Interviewer: The target is an excisionase-family DNA binding domain from Roseobacteraceae: MCCSKNSGCDDLRLLSRKQLIRRWQCGSDALFWRAERDGLLLPHRDGRRTGYAEGDVFAFEGGRPPKGLLEAYRADLMTPDDVAARCPLTRGTILDRARKGVLPARRIGTAWRFVPAEVARWLKTWP

The starting design is a 64-residue minibinder: MSEEEKLEIAIKLGREKFKKAGLEKEFDKMLKWFRENFDGSPEEFLEVVEKTFKITKEAKEASQ

Folding the sequences together gives this model.
């Protein structure tokens, strides 16, 4: 059986604000308020709880996962310091590469964040 | 020459290269990372030095 009741292969996955703040390692009520105000990330209600559809979260972050890479993109995002810890480059160099668009990066509010799978791929072809 | 001796020479040469470019602090971070994450050869270290220098120098020049 490729799908079980526990896995929910086709179910809409909802993430809470707490899960998103953990994923992003940043965030505040103001971030979510601005995202809703600007139509960038809208909540879904499930009874009394507010959640965010995973697909909408990916779009808010800057793009959906490539086909076949969904699980890799579910990993919590890395900070610039997290990336620097995995390579010989400094935090400042990491930020420079992100600003130039050569290191794939996401913006969460004013913060730079990185998908672990994209960082790993960049490090293999680097420089 | 031993692998350890080869590595120490590579470290001295790499440090001087970075220092001449004003990047000695960046070299120190790279060396710390290498020692903590690699049980690597002098040849692997030299490859890391070359790749790291290129990117780090570009980043420093862009921030000037």

Designer: All structures and binding effects here are computed predictions, untested by experiment.

Interviewer: Which direction does binding move with the binder swaps K29V and A59K?

Designer: Downward, by prediction. The binder's K29, in helix 2, hydrogen bonds to the backbone of target A84, C87 and L89, while its A59, in helix 3, rests against target T93 and D96. Valine cannot make those bonds, and lysine may crowd the alanine's spot. The candidate has no reliable pose, and neither swap can be blamed alone.

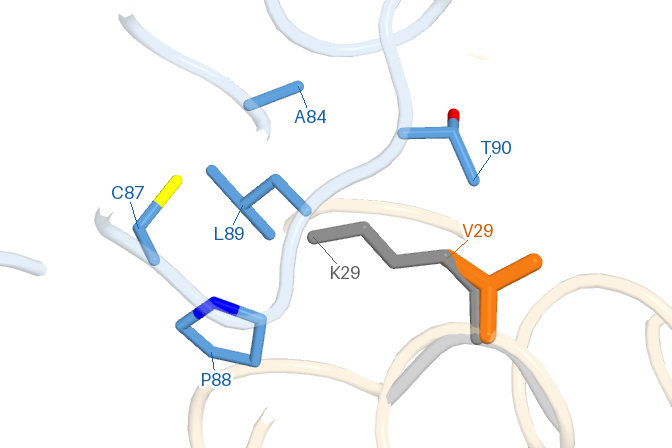
K29V is overlaid on the earlier pose near target A84, C87 and L89, with the old side chain gray, the new one orange and target residues blue. Here and below, any dashes link polar atoms that lie close in one sampled model; some don't hold up in repeat predictions, and the text doesn't count them.

Interviewer: Explain what I55S does to binding.

Designer: It is predicted to impair it. The binder's I55, in helix 3, nestles against target L89, R97 and W126. Serine is probably too small to cover that largely nonpolar patch, though its placement is uncertain.

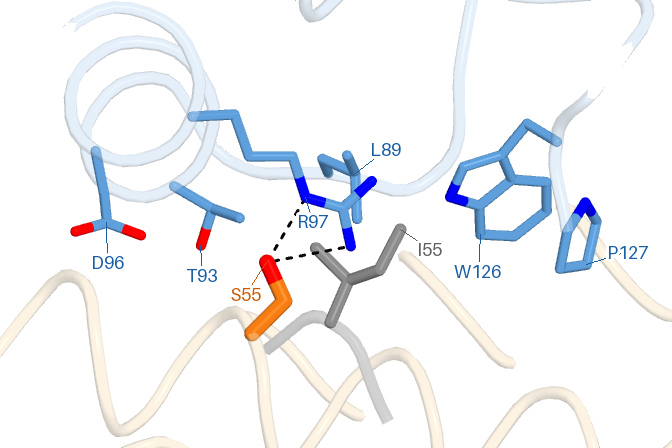
I55S is shown with target L89, R97 and W126.

Interviewer: Tell me whether the I55E candidate gains or loses affinity.

Designer: It loses predicted affinity. Glutamate could in principle pair with target R97, but no dependable pose supports that. Burying a charge beside target L89 and W126, where isoleucine sits, may cost too much.

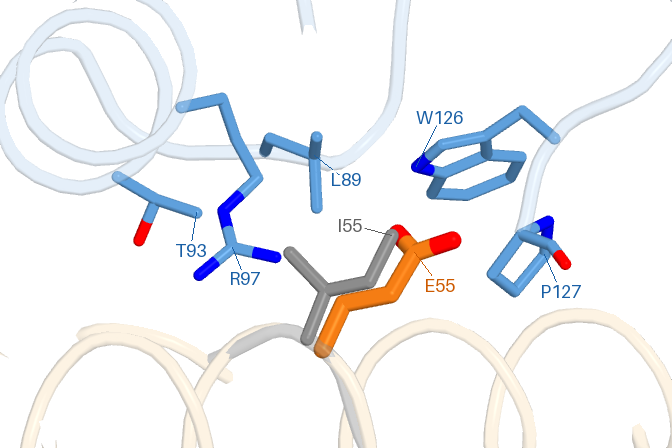
I55E is overlaid on the earlier pose beside target L89, R97 and W126.

Interviewer: Is it correct to say that I55K outperforms the best design so far?

Designer: No, it is expected to underperform. Its contacts are unresolved, but lysine would replace isoleucine's nonpolar contact with a positive charge near target R97, which may repel it.

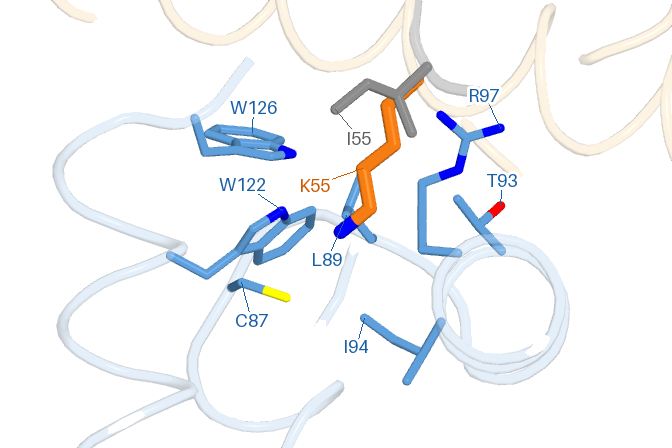
I55K is laid onto the earlier pose among target L89, R97, W122 and W126.

Interviewer: Suppose I claim W33M makes a better binder. Agree or disagree?

Designer: Disagree; it is modelled to bind worse. The binder's W33, in helix 2, lies against target R86, C87 and P88. Flexible methionine plausibly cannot replace that broad ring, although the candidate has no trustworthy pose.

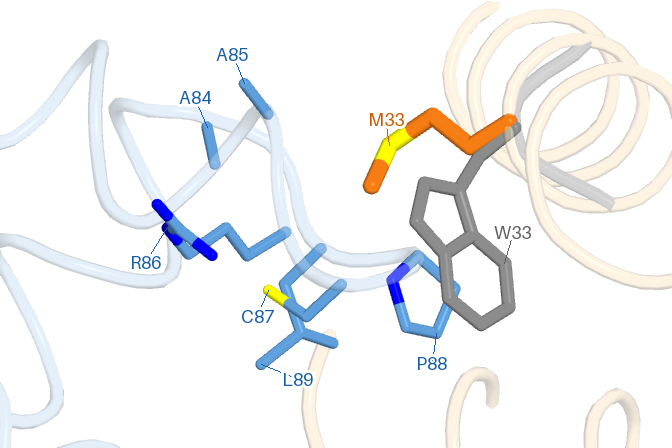
W33M is overlaid on the earlier pose by target R86, C87 and P88.

Interviewer: Which way does binding go with W33Q and V48W?

Designer: Down, in the prediction. The binder's W33 and its helix 3 residue V48 both touch target P88. Glutamine removes an aromatic face, and tryptophan may overfill valine's space. The new arrangement is uncertain, and the two effects cannot be separated.

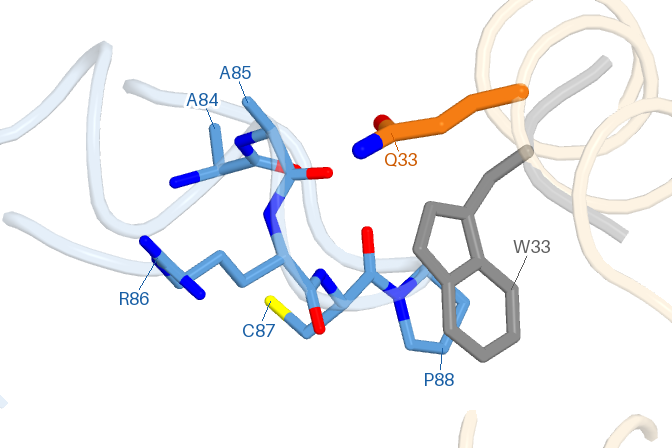
W33Q is laid onto the earlier pose near target R86, C87 and P88.

Interviewer: What does K51S do to binding?

Designer: It leaves predicted binding about unchanged, so the starting design stays. The binder's K51, in helix 3, leans on target W126 and P127. Serine's contacts are unclear, but the long side chain seems dispensable here.

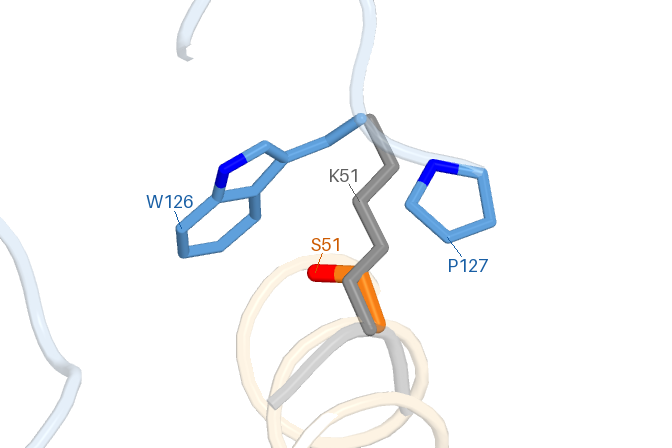
K51S is shown with target W126 and P127.

Interviewer: Does pairing E26R with K51S gain or lose affinity?

Designer: It loses computed affinity. The binder's E26, in helix 2, contacts target T90. Since K51S alone is roughly neutral, the likelier culprit is arginine's bulk or reversed charge, though there is no firm pose to show how.

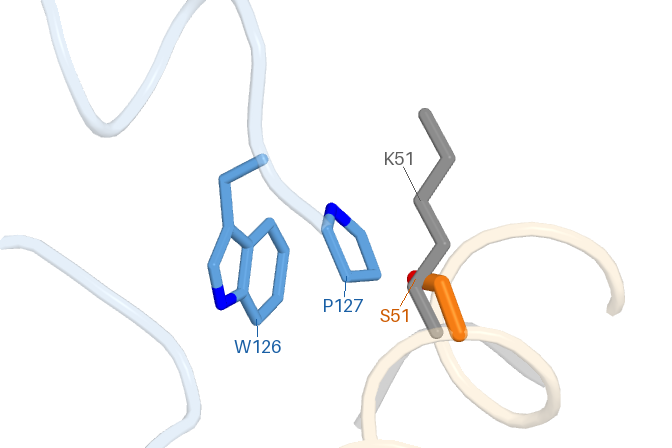
K51S is overlaid on the earlier pose beside target W126 and P127.

Interviewer: Would you say M1V outperforms the best design so far?

Designer: Yes, it is predicted to, and it is carried forward. Neither methionine nor valine at the binder's first position keeps steady contact with the target. Elsewhere, binder E47 now meets target P127, and binder K51 hydrogen bonds to the backbone of target T125. The contacts don't explain how this swap brings that about.

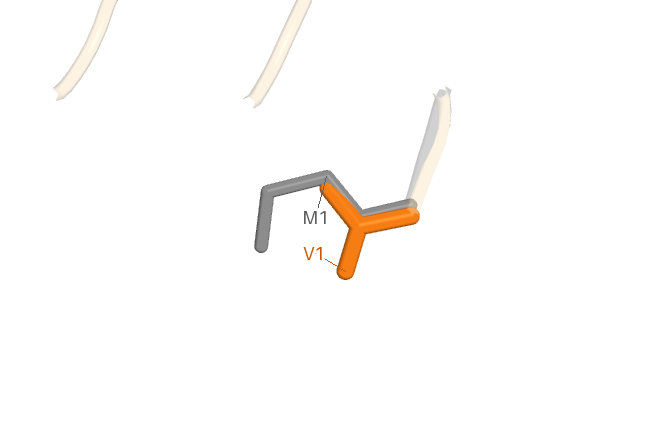
M1V is shown with the old binder laid onto the new pose and no target residue close enough to draw.

Interviewer: My claim is that adding I55Q improves binding. Do you agree?

Designer: I disagree; predicted binding is far worse. The swap removes isoleucine from the patch formed by target L89, R97 and W126, and no convincing pose emerges. In this sequence, the polar amide apparently fails to make up for the lost nonpolar packing.

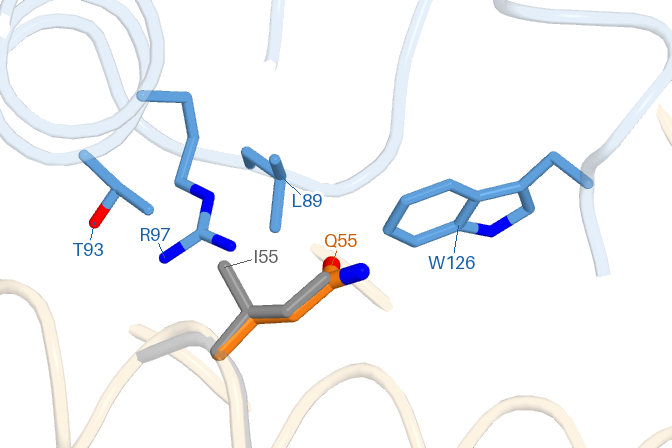
I55Q is overlaid on the earlier pose near target L89, R97 and W126.

Interviewer: Where does binding move with T56S?

Designer: Upward, by prediction, so it joins M1V. The binder's T56, in helix 3, only grazes target L89 and T93, and serine just brushes T93. Dropping a methyl group may let the helix settle more comfortably, but such faint contacts explain little.

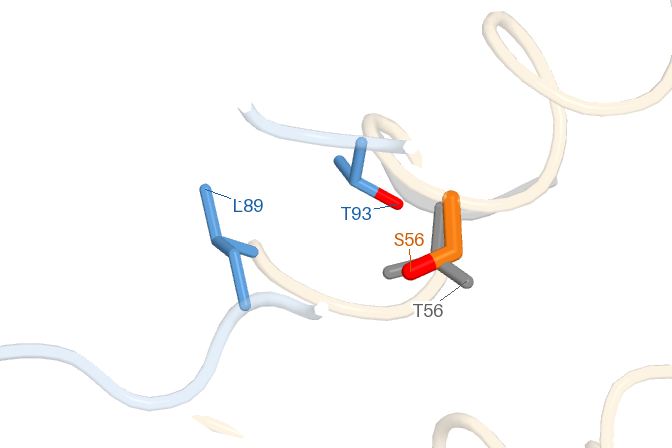
T56S is shown with target L89 and T93.

Interviewer: Explain the effect of E58R.

Designer: It severely impairs modelled binding. The binder's E58, in helix 3, forms a salt bridge with target R97. The candidate cannot be placed with confidence, but turning an attractive charge pair into a repulsive one is a likely cause.

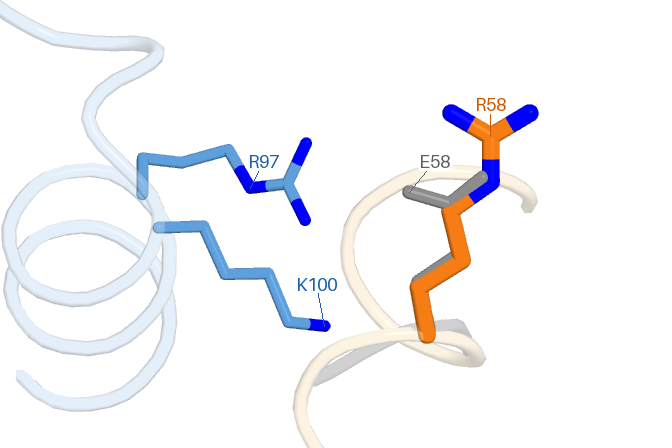
E58R is shown with target R97 and K100.

Interviewer: Tell me whether A21L with S63K gains or loses affinity.

Designer: It loses a great deal of predicted affinity and has no reliable pose. Neither binder A21, in helix 1, nor binder S63, in helix 3, steadily touches the target, so contacts don't explain this. Leucine might disturb the binder's own fold, or the added charge might be unfavorable.

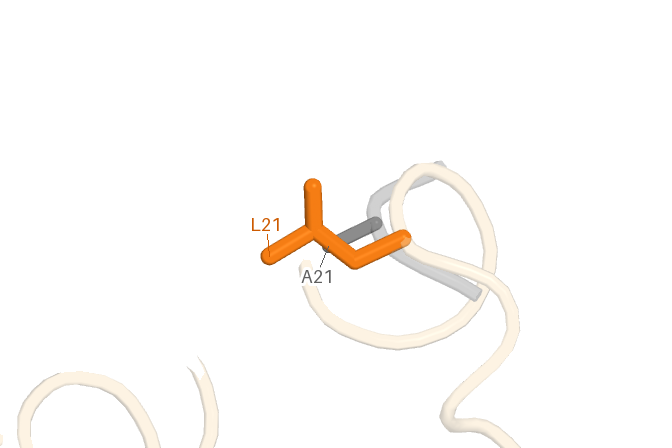
A21L is overlaid on the earlier pose, with no target residue close enough to draw.

Interviewer: Is it fair to say W33F with S56N beats the best design so far?

Designer: No, it is predicted to fall far short. Binder W33 covers target C87 and P88 at this stage, and binder S56 skims target T93. Phenylalanine offers a smaller ring, while asparagine adds bulk where trimming helps. Either could matter, and the new contacts are unknown.

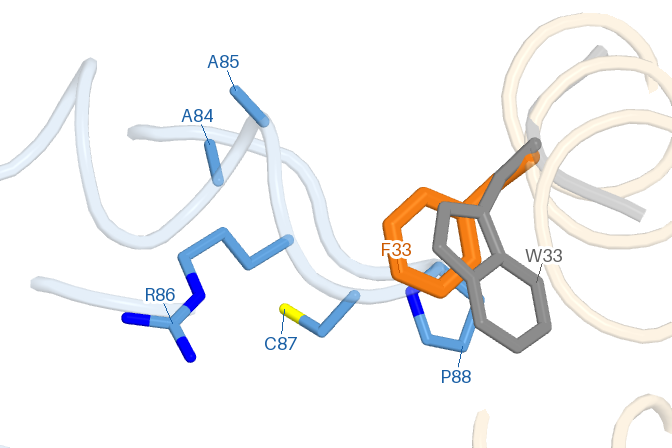
W33F is laid onto the earlier pose by target R86, C87 and P88.

Interviewer: Here's a claim: K51H with A62I binds better. Agree or disagree?

Designer: Disagree; it is computed to bind much worse. Histidine at binder position 51 touches target W126 and P127 but loses lysine's hydrogen bond to the target's T125 backbone. Binder A62, in helix 3, lightly brushes target D96 and K100, whereas isoleucine sits against K100. The lost bond or the added bulk may be responsible, but neither swap is isolated.

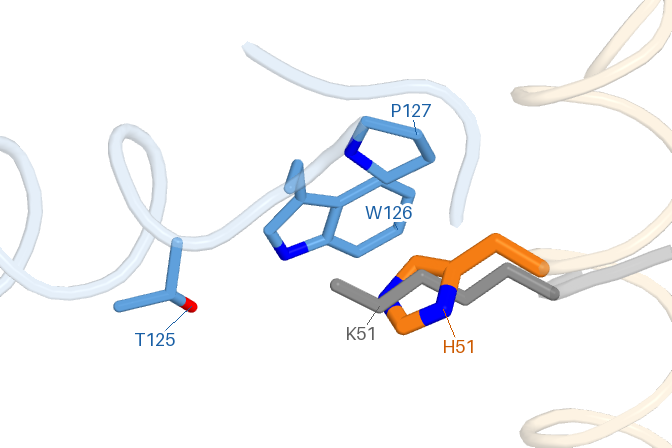
K51H is shown with target T125, W126 and P127.

Interviewer: Which direction does binding take with D39K and I55Q?

Designer: Upward, in the prediction, and both swaps are kept. Binder Q55 retains isoleucine's contacts with target L89, R97 and W126 and adds a hydrogen bond to R97. Binder K29 also picks up contact with target P88. Binder position 39, in a loop, has no steady target contact before or after.

Yet I55Q fares far worse without D39K and T56S. Glutamine seems able to cover the patch while bonding at its edge, but only in a suitable surrounding sequence. The contacts don't reveal which companion swap allows that.

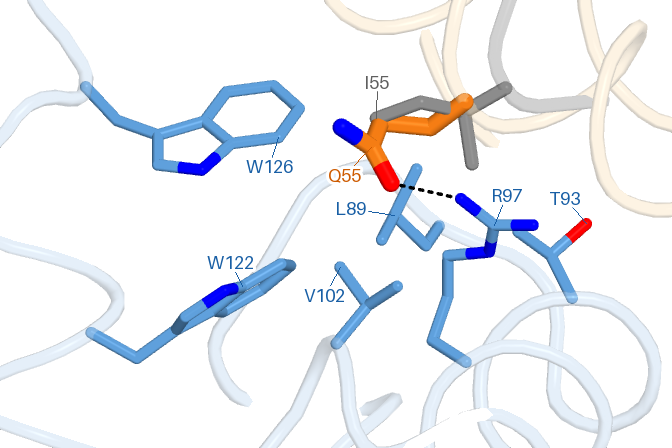
I55Q is shown with target L89, R97 and W126.

Interviewer: Explain what E26D does to binding.

Designer: It leaves expected binding about the same and isn't kept. Aspartate at binder position 26 preserves the contact with target T90 and adds a hydrogen bond to it, while binder W33 gains one to the backbone of target R86. Extra hydrogen bonds need not help, perhaps because they replace bonds to water.

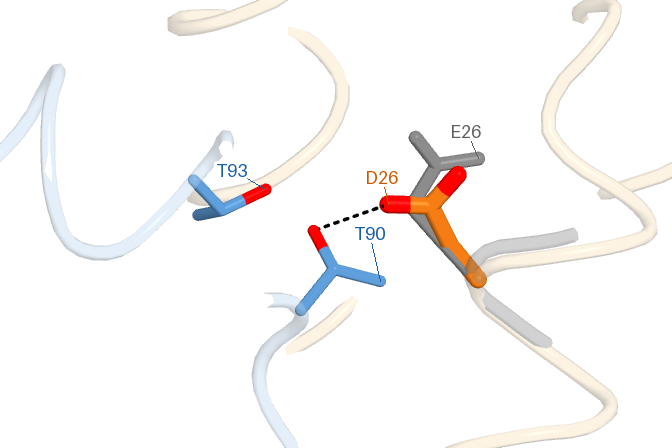
E26D is shown with target T90 and T93.

Interviewer: Which design is best overall?

Designer: The one carrying M1V, D39K, I55Q and T56S, predicted to bind far better than the start, with a confidently modelled interface: VSEEEKLEIAIKLGREKFKKAGLEKEFDKMLKWFRENFKGSPEEFLEVVEKTFKQSKEAKEASQ

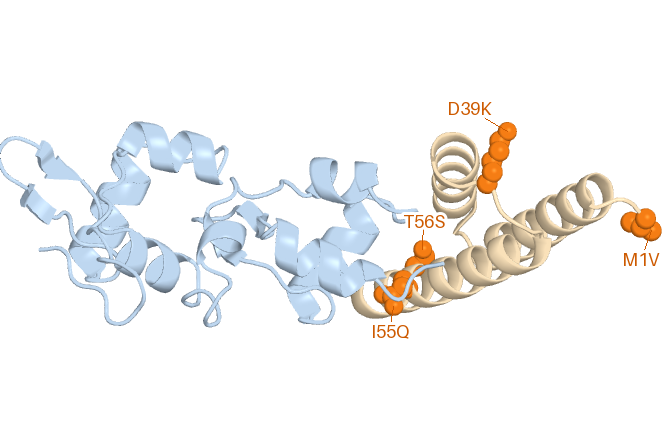
The whole final complex shows the target in pale blue and the binder in pale orange, with side chains that differ from the start as orange spheres.

Interviewer: What does this target want from a binder?

Designer: The predictions favor an interface carried by binder helices 2 and 3. On helix 2, they favor lysine at 29 to bond with the backbone of target A84, C87 and L89, a broad tryptophan at 33 over target R86 to P88, and an acidic residue at 26 beside target T90. The binder's nonpolar M30 and V48 also meet target P88, while its F38, E47 and V48 contact target P127.

On helix 3, they favor glutamate at 58 opposite target R97, and an uncharged side chain at 55 large enough to span target L89, R97 and W126. That means isoleucine, or glutamine in the final sequence's context. The best design keeps binder positions 56, 59 and 62 small, and its K51 reaches the backbone of target T125, although serine at 51 is tolerated in the starting design.

They disfavor serine or a charge at binder position 55, arginine at 58 and probably at 26, and smaller replacements for W33. Evidence against bulk at binder positions 48, 56, 59 and 62 is weaker, coming only from paired swaps. Positions without steady target contact also shift predicted binding in both directions, so each swap needs judging within its whole sequence.